Variants of an antibody Fv against the FAD-binding protein C1783.01

The target was the uncharacterized FAD-binding protein C1783.01 of Schizosaccharomyces pombe.

Target sequence: YGIFAAPILDVRVLTNPGAVKRTYNLCLDISKYPLLEGKDWKIGGSFGIMPPNSDAEVLHLAHLLKIPQHELYVTKVLRTNGGRWPTIWGEDKPRCLYTSLYHIFKWCSDFISKPPTKSLIRLLAEHTLNPVEKSVLLALSDFRQDESYCRICTQSCVTLPDILEAFPSCHPPVDHLISALPQLMPRWYSISNDPSLANKRLEMAFTVQEYHSPNGQSRTGICTGFLEDLALAFLKARHDGSLANKKFTVPMFRGVQQNPFAK

Starting Fv, with VH and VL each numbered sequentially: VH: EVQLVQSGAEVKKPGESLRISCKGSGYSFTDYWMHWVRQAPGQGLEWMGIIFPGDSDTGYNQKFKGRVTISADKSISTAYLQWSSLKASDTAMYYCARLGRDYKRSSYPFDYWGQGTLVTVSS VL: AIQLTQSPSSLSASVGDRVTITCSATSSVQYMHWYLQKPGQSPQLLIYDASNRATGVPDRFSGSGSGTDFTLKISRVEAEDVGVYYCQQYSAYPLTFGQGTKVEIK

Predicted starting complex, target first:
């Protein structure tokens, strides 16, 4: 499935200011979406959004890994190992990828929404110079004891950047780190209108997902945070009268619906 | 033309201080880890520690921690290895080596080495 | 620390001989490199990441292996191949080298 950059046509705030939850409605232009013959949009159907990591998160990770900004954009050759998902990292057959570290961290690697695995923490421990820091990481990665890992990593919503900040003597090889990170996965949303009746416009609603970091900072889910940033930027541009000079797009794709006539 | 040029040979007595240098040229000095490796007479290679000259982040092999100080002056693209009190067992050839960044393959070899600085410590 | 043991410690070969050097690690190594130190010179990179020749290294040199066991081969040795060969791991700090294999050419 190809990723389509759907223009935002309209944004509506569905919740009052100061409400506990923040909910938005997006109207997307899908008039140029390449549909397969015999397929059309349906009300109540689903579609996927490919949420990128923010540039701020990518640049922060690059800083922690001591990657100079100019090298972040250099084309790199990366060999995939294949897997069960037909994505850049989860393809069934090994191949070479020609891409940049920026593109990998921006679009392909999930270093924010999931805590590091025990195997990733073991990799970090092996590349940690300070013996006290190393012993803590080894304890977190210990398969015989889950209590510390569950309390610190999963329940406290620890991310890879949080660990790199807390363990400053940890200097993992970047290529090994990339191969050990899970890939970014699409998030699925329901279509709330009938785009075939609405002149190829797709409407969807989303509620911002919030959680707190180990030091109490408020964080948002990758996809809903990304969508909120776009929504707020659109509303600001509309208020400021600059909307005609800007383009806001959502990277999306249609899920495959079974053809009722396919055998 | 990446070059690592080290300071000249030194003859010292036990208890004396010493600082040797490694000047990098032909590349962005602040963007690469610099390592120090020693080779005692007739012996193999032994890793001593690292520095990232961009922010002076340093790390040591525990065997040498407290015995040497690794530092850099990024304004003159120079890394240093320093002893406050030399011992006869510090007699060795000392190399600086750059950690390579091979973006076509996953590897971190020492791709360029200095010519070495012979340090002789005898009474 | 990961200890690396090379075998043999030294060897003497005639020009044209096949030379095999092994490097055994006490635990799994993901990045193994090989260096040649010619007499009176600094070490130089020969093979990186187990099997990749560095720029300018003749194709008579090859590397193989994974896990704990790695091999460097010279298919037909030449007089210029004299020196000490070292394996080196970059999978865990502290970084470590093998004890070296001295190769002499007759």

All structures and effects on binding were computed rather than measured, and may be mistaken.

The first round tested VH D31I, in CDR-H1, which scored far below the starting design. Asp31 had rested against target Pro68, but with isoleucine the Fv could not be placed reliably. That contact alone did not explain so large a drop, and the starting sequence remained the working design.

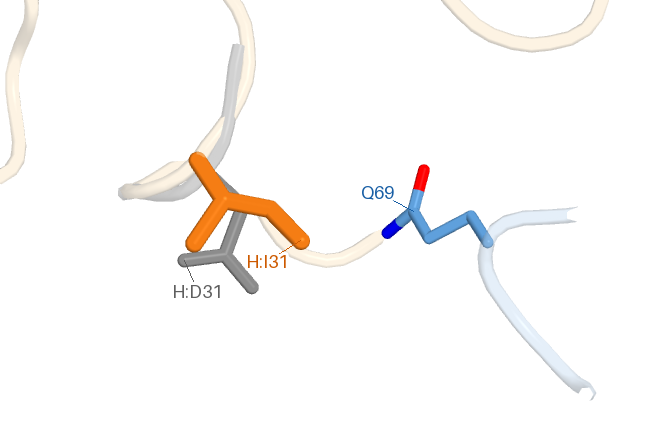
VH D31I near target Gln69, with the old side chain in gray, the new one in orange and the target in blue. Each close-up shows one of several predicted models, with close polar atoms joined by dashes; the text counts only contacts that most of the models share.

In round two, VH W33S, predicted affinity fell sharply. The tryptophan of this CDR-H1 position had packed against target Lys66 and His171, and the mutant gave no dependable complex. Serine was probably too small to replace the broad indole surface.

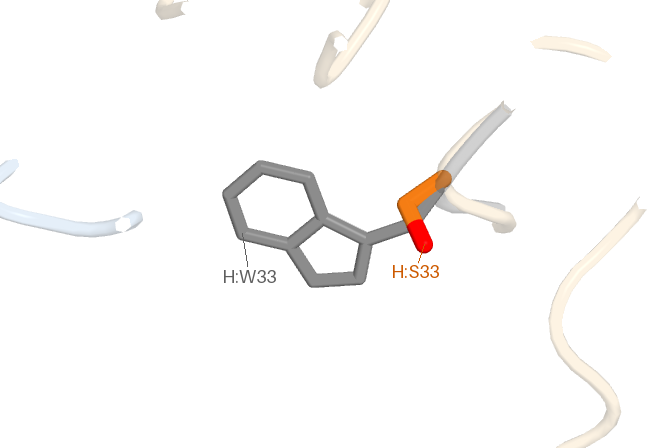
The site of VH W33S.

Round three introduced VH F52Y, in CDR-H2, and the modelled interaction became stronger. Tyrosine preserved the ring's packing against target Lys66 and added a hydrogen bond to that residue's backbone. Since the side chains differ only by a hydroxyl, this bond was the likely source of the gain, although VL Tyr31 also picked up a contact with target Arg84. The variant became the working design.

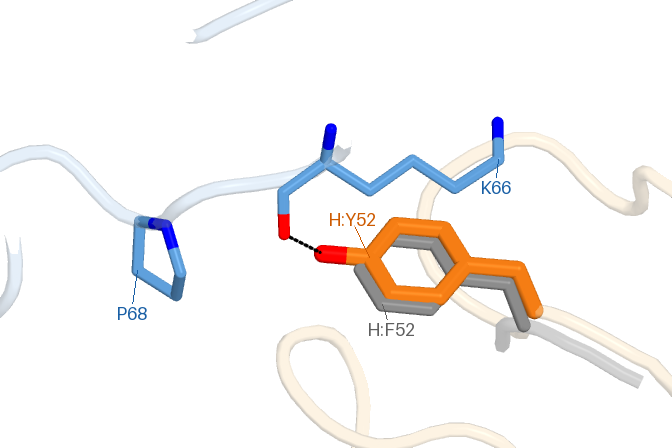
VH F52Y with target Lys66 and Pro68.

VH Y103V, tested in round four, was far inferior by the score and was discarded. Tyr103, in CDR-H3, had lain against target Lys76, whereas the valine variant had no well-defined placement. A short, branched side chain may have been a poor substitute for the ring's packing surface.

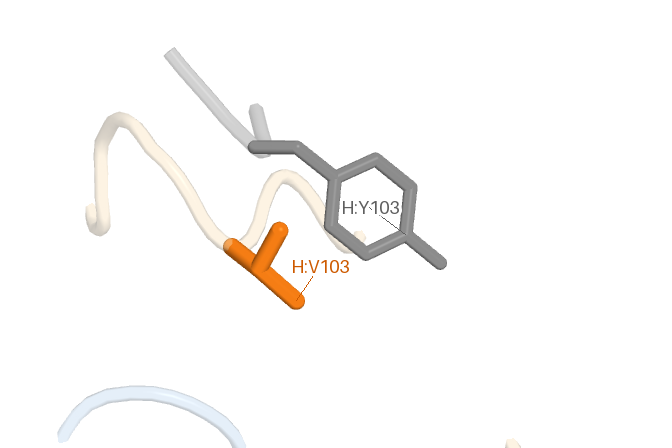
The site of VH Y103V.

The fifth round made VL Y93W, in CDR-L3, which was expected to reduce affinity greatly. Tyr93 had packed against target His127 and Leu129 while its backbone formed hydrogen bonds with Glu126 and Lys134. The larger indole may not have fitted this arrangement, but the mutant model was too uncertain to show it. Tyrosine was retained.

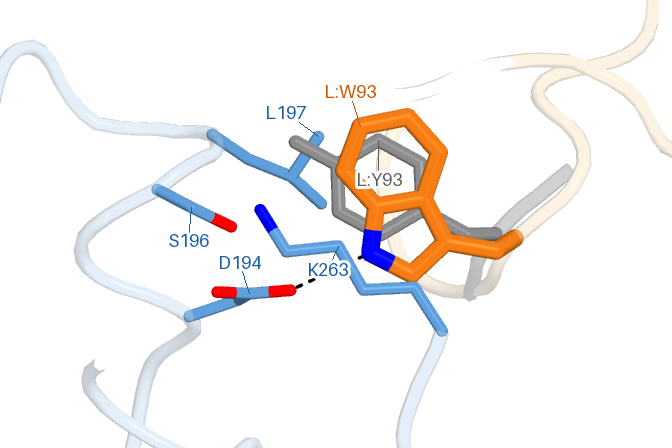
VL Y93W with target Asp194, Ser196, Leu197 and Lys263.

With VH Y103T in round six, predicted affinity fell steeply. Nothing could be said with confidence about what replaced the tyrosine's contact with target Lys76. Threonine resembles valine in shape but carries a hydroxyl, so their shared result suggested that a hydroxyl could not make up for the missing ring. The working design was unchanged.

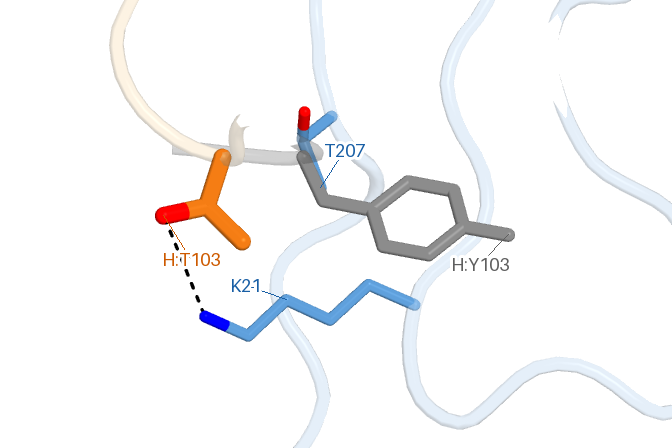
VH Y103T with target Lys21 and Thr207.

Round seven, VH K104Y, scored above the working design. Lysine at this CDR-H3 position had only grazed target Val77. Tyrosine packed against target Lys76, Leu78 and Leu101 and formed a hydrogen bond with the backbone of Val74. Leucines and the aliphatic stem of a lysine make a largely nonpolar surface, which plausibly suited a ring better than another positive charge. The mutation was carried forward alongside F52Y.

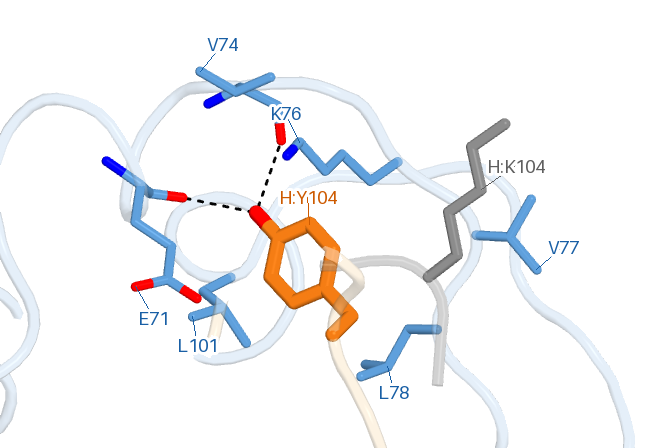
VH K104Y with target Val74, Lys76, Val77, Leu78 and Leu101.

Round eight combined VH I50V + VH Y104M + VL A92H, and the modelled interaction weakened. In CDR-H2, Val50 scarcely reached target Leu129, against which isoleucine had packed. VH Met104 kept the contacts with target Lys76, Leu78 and Leu101 and added Ile104, but lost the bond to Val74. In CDR-L3, His92 lay against target Glu126 as alanine had. Elsewhere VH Tyr103 gained contacts, while VH Gln62 and Arg101 lost their packing against target Pro131 and Pro68, respectively. Either the shorter side chain at VH 50 or the loss of the ring at VH 104 could have mattered, but the effects were not separable, and none of the mutations was kept.

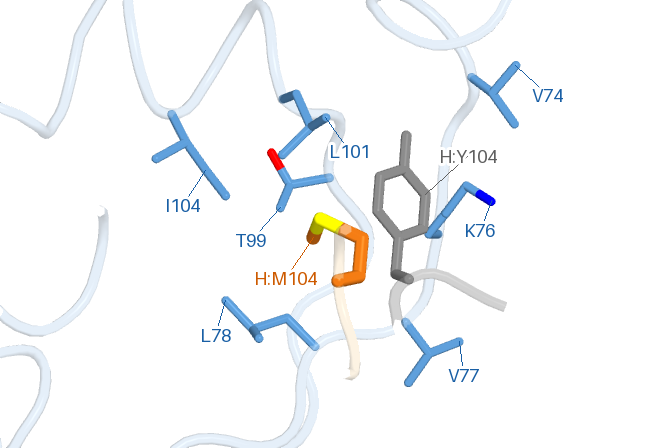
VH Y104M with target Val74, Lys76, Leu78, Leu101 and Ile104.

The pair VH Y108M + VL Y93W, in round nine, scored far below the working design. Tyr108, in CDR-H3, had packed against target Pro173 and bonded to the backbone of Val174, while VL Tyr93 had engaged the segment around target His127. No trustworthy contacts emerged for either replacement. Because Y93W had already been very damaging alone, this rejected variant said little about methionine at VH 108.

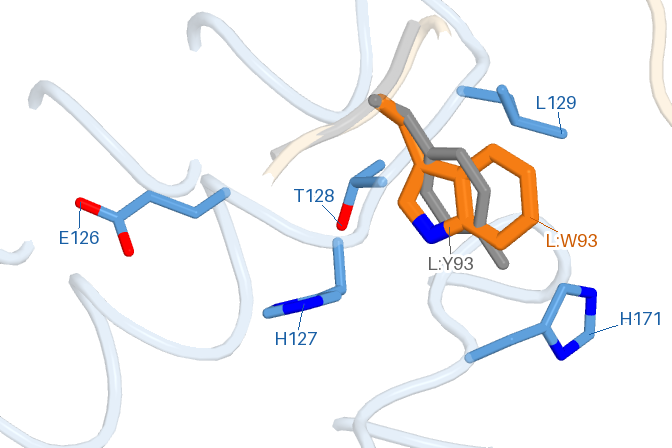
VL Y93W with target Glu126, His127, Thr128, Leu129 and His171.

In round ten, VH W33F + VH R101H + VL A92W made the modelled interaction much weaker and was set aside. The mutations shrank the ring against target Lys66 and His171, removed the CDR-H3 arginine that touched Pro68 and formed a salt bridge with Glu71, and added bulk where alanine had met Glu126. Any of these could have contributed, and the predicted complex was too doubtful to distinguish among them.

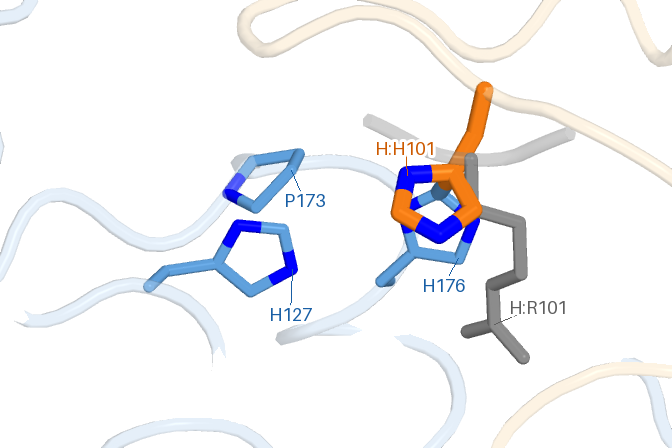
VH R101H with target His127, Pro173 and His176.

Round eleven brought VH S106G + VL Q30R + VL A92S, and predicted affinity rose slightly. Ser106, in CDR-H3, had only brushed target Asn81 and Asp175, whereas glycine made a backbone hydrogen bond to Asp175, perhaps helped by its flexibility. Arg30, in CDR-L1, kept glutamine's contact with target His176 and added a salt bridge to Asp175. VL Ser92 supplemented the packing against target Glu126 with a hydrogen bond. Elsewhere VH Tyr103 gained contact with target Glu71, but VH Arg101 left Pro68 and VH Tyr104 lost its bond to Val74. Better pairing with acidic residues may have narrowly outweighed these losses. No single mutation could be credited, and all three entered the working design.

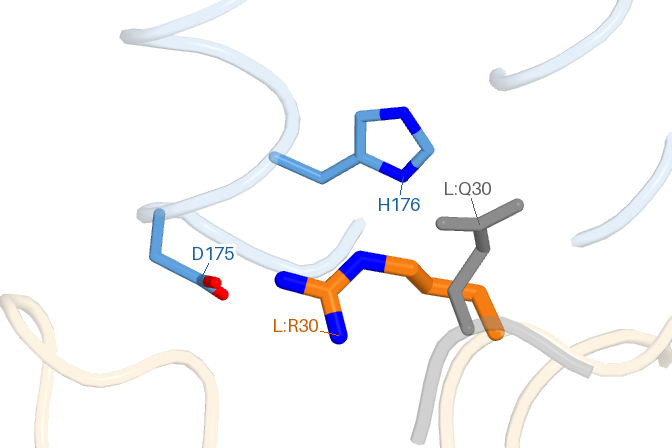
VL Q30R with target Asp175 and His176.

The twelfth round, VH D31Y + VH Y103R + VH Y104W, was greatly inferior by the score. Tyr31 kept the contact with target Pro68 and added His70. VH Tyr103 had by now settled against target Ile67, Glu71, Leu101 and Val174; arginine retained only Val174 and bonded to the backbone of Leu65 and Lys66. Trp104 reached target Thr99, Ser100 and Ile104, but gave up the tyrosine's contact with Trp85 and its hydrogen bond to the Leu101 backbone. VH Tyr52 and VL Ser92 also lost their hydrogen bonds. The new contacts apparently did not compensate for those displaced, and the set was dropped.

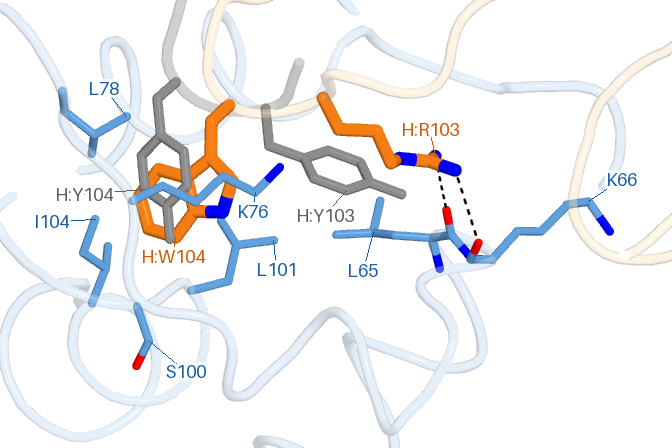
VH Y103R + VH Y104W with target Leu65, Lys66, Lys76, Leu78, Leu101 and Ile104.

Round thirteen paired VH Y103S + VH Y108D, a change expected to reduce affinity by a large margin. Of the target residues around the former Tyr103, serine touched only Val174. Asp108 lost the packing against target Pro173 and the bond to Val174, and placed a negative charge near Asp175. VH Asp102 gained a salt bridge with target Lys76, but VH Arg101 lost its own with Glu71, and VH Tyr104 lost its Leu78 contact and Leu101 bond. Reduced aromatic packing and charge repulsion were both plausible causes, and neither mutation was adopted.

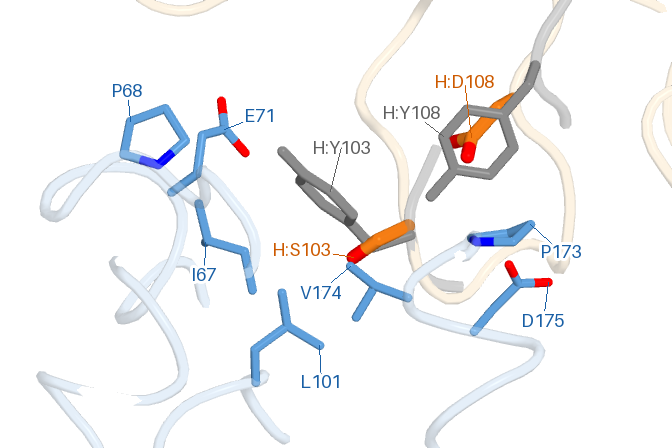
VH Y103S + VH Y108D with target Ile67, Glu71, Leu101, Pro173, Val174 and Asp175.

In round fourteen, VH R101H + VH Y103V + VH G106R scored below the working design. Histidine, shorter than arginine and mostly neutral, made only a glancing contact with target Glu71 in place of the salt bridge. Val103 still met Glu71 but exchanged target Ile67, Leu101 and Val174 for Val74 and Lys76. Arg106 lay against target Leu78 and Asp175 without glycine's hydrogen bond. In addition, VH Tyr104 shifted its contacts, and VH Asp31 bonded to target His70 while approaching the like charge of Glu71. The loss could not be assigned to any one mutation, and none was kept.

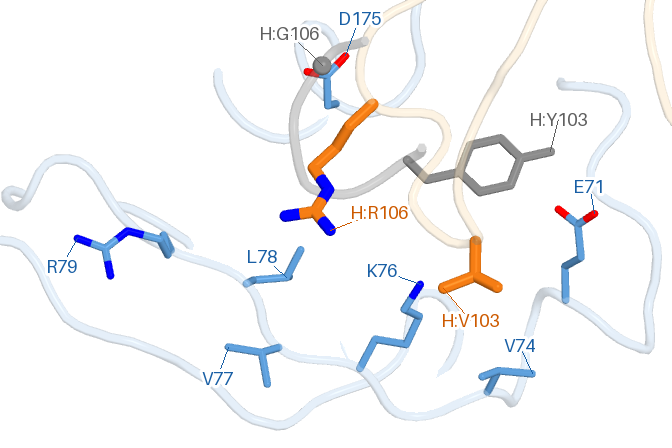
VH Y103V + VH G106R with target Glu71, Val74, Lys76, Leu78 and Asp175.

The highest-ranked variant was therefore that of round eleven, carrying VH F52Y + K104Y + S106G and VL Q30R + A92S. It scored far above the starting design, and its interface was predicted with confidence.

Final sequence: VH: EVQLVQSGAEVKKPGESLRISCKGSGYSFTDYWMHWVRQAPGQGLEWMGIIYPGDSDTGYNQKFKGRVTISADKSISTAYLQWSSLKASDTAMYYCARLGRDYYRGSYPFDYWGQGTLVTVSS VL: AIQLTQSPSSLSASVGDRVTITCSATSSVRYMHWYLQKPGQSPQLLIYDASNRATGVPDRFSGSGSGTDFTLKISRVEAEDVGVYYCQQYSSYPLTFGQGTKVEIK

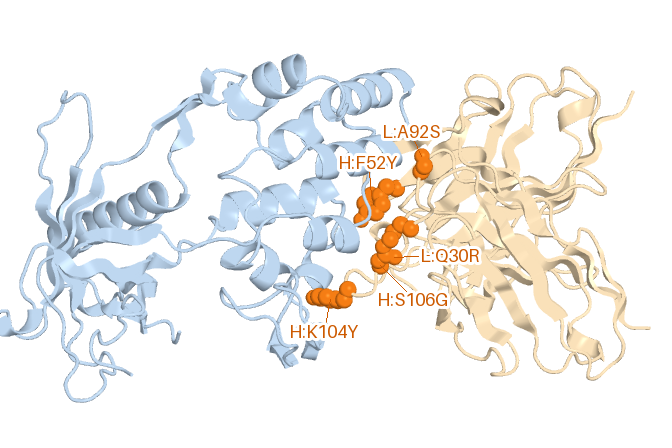
The final complex, with the target in pale blue, the Fv in pale orange and the side chains that differ from the start as orange spheres.

Overall, the predictions favored aromatic packing supported by hydrogen bonds to the target backbone. Single mutations gave the clearest support: tyrosine at VH 52 against target Lys66, tyrosine at VH 104 on the Lys76, Leu78 and Leu101 patch, and retention of VH Asp31, Trp33 and Tyr103 and VL Tyr93. Combined mutations suggested, less firmly, keeping VH Ile50 against target Leu129, VH Tyr108 against Pro173 and VH Arg101 opposite Glu71. As a group, VH Gly106 and VL Arg30 at target Asp175 and VL Ser92 at Glu126 were slightly preferred. The predictions disfavored isoleucine at VH 31, small side chains at VH 33 or 103, tryptophan at VL 93 and, more tentatively, an acidic residue beside target Asp175 or added bulk that displaced existing hydrogen bonds.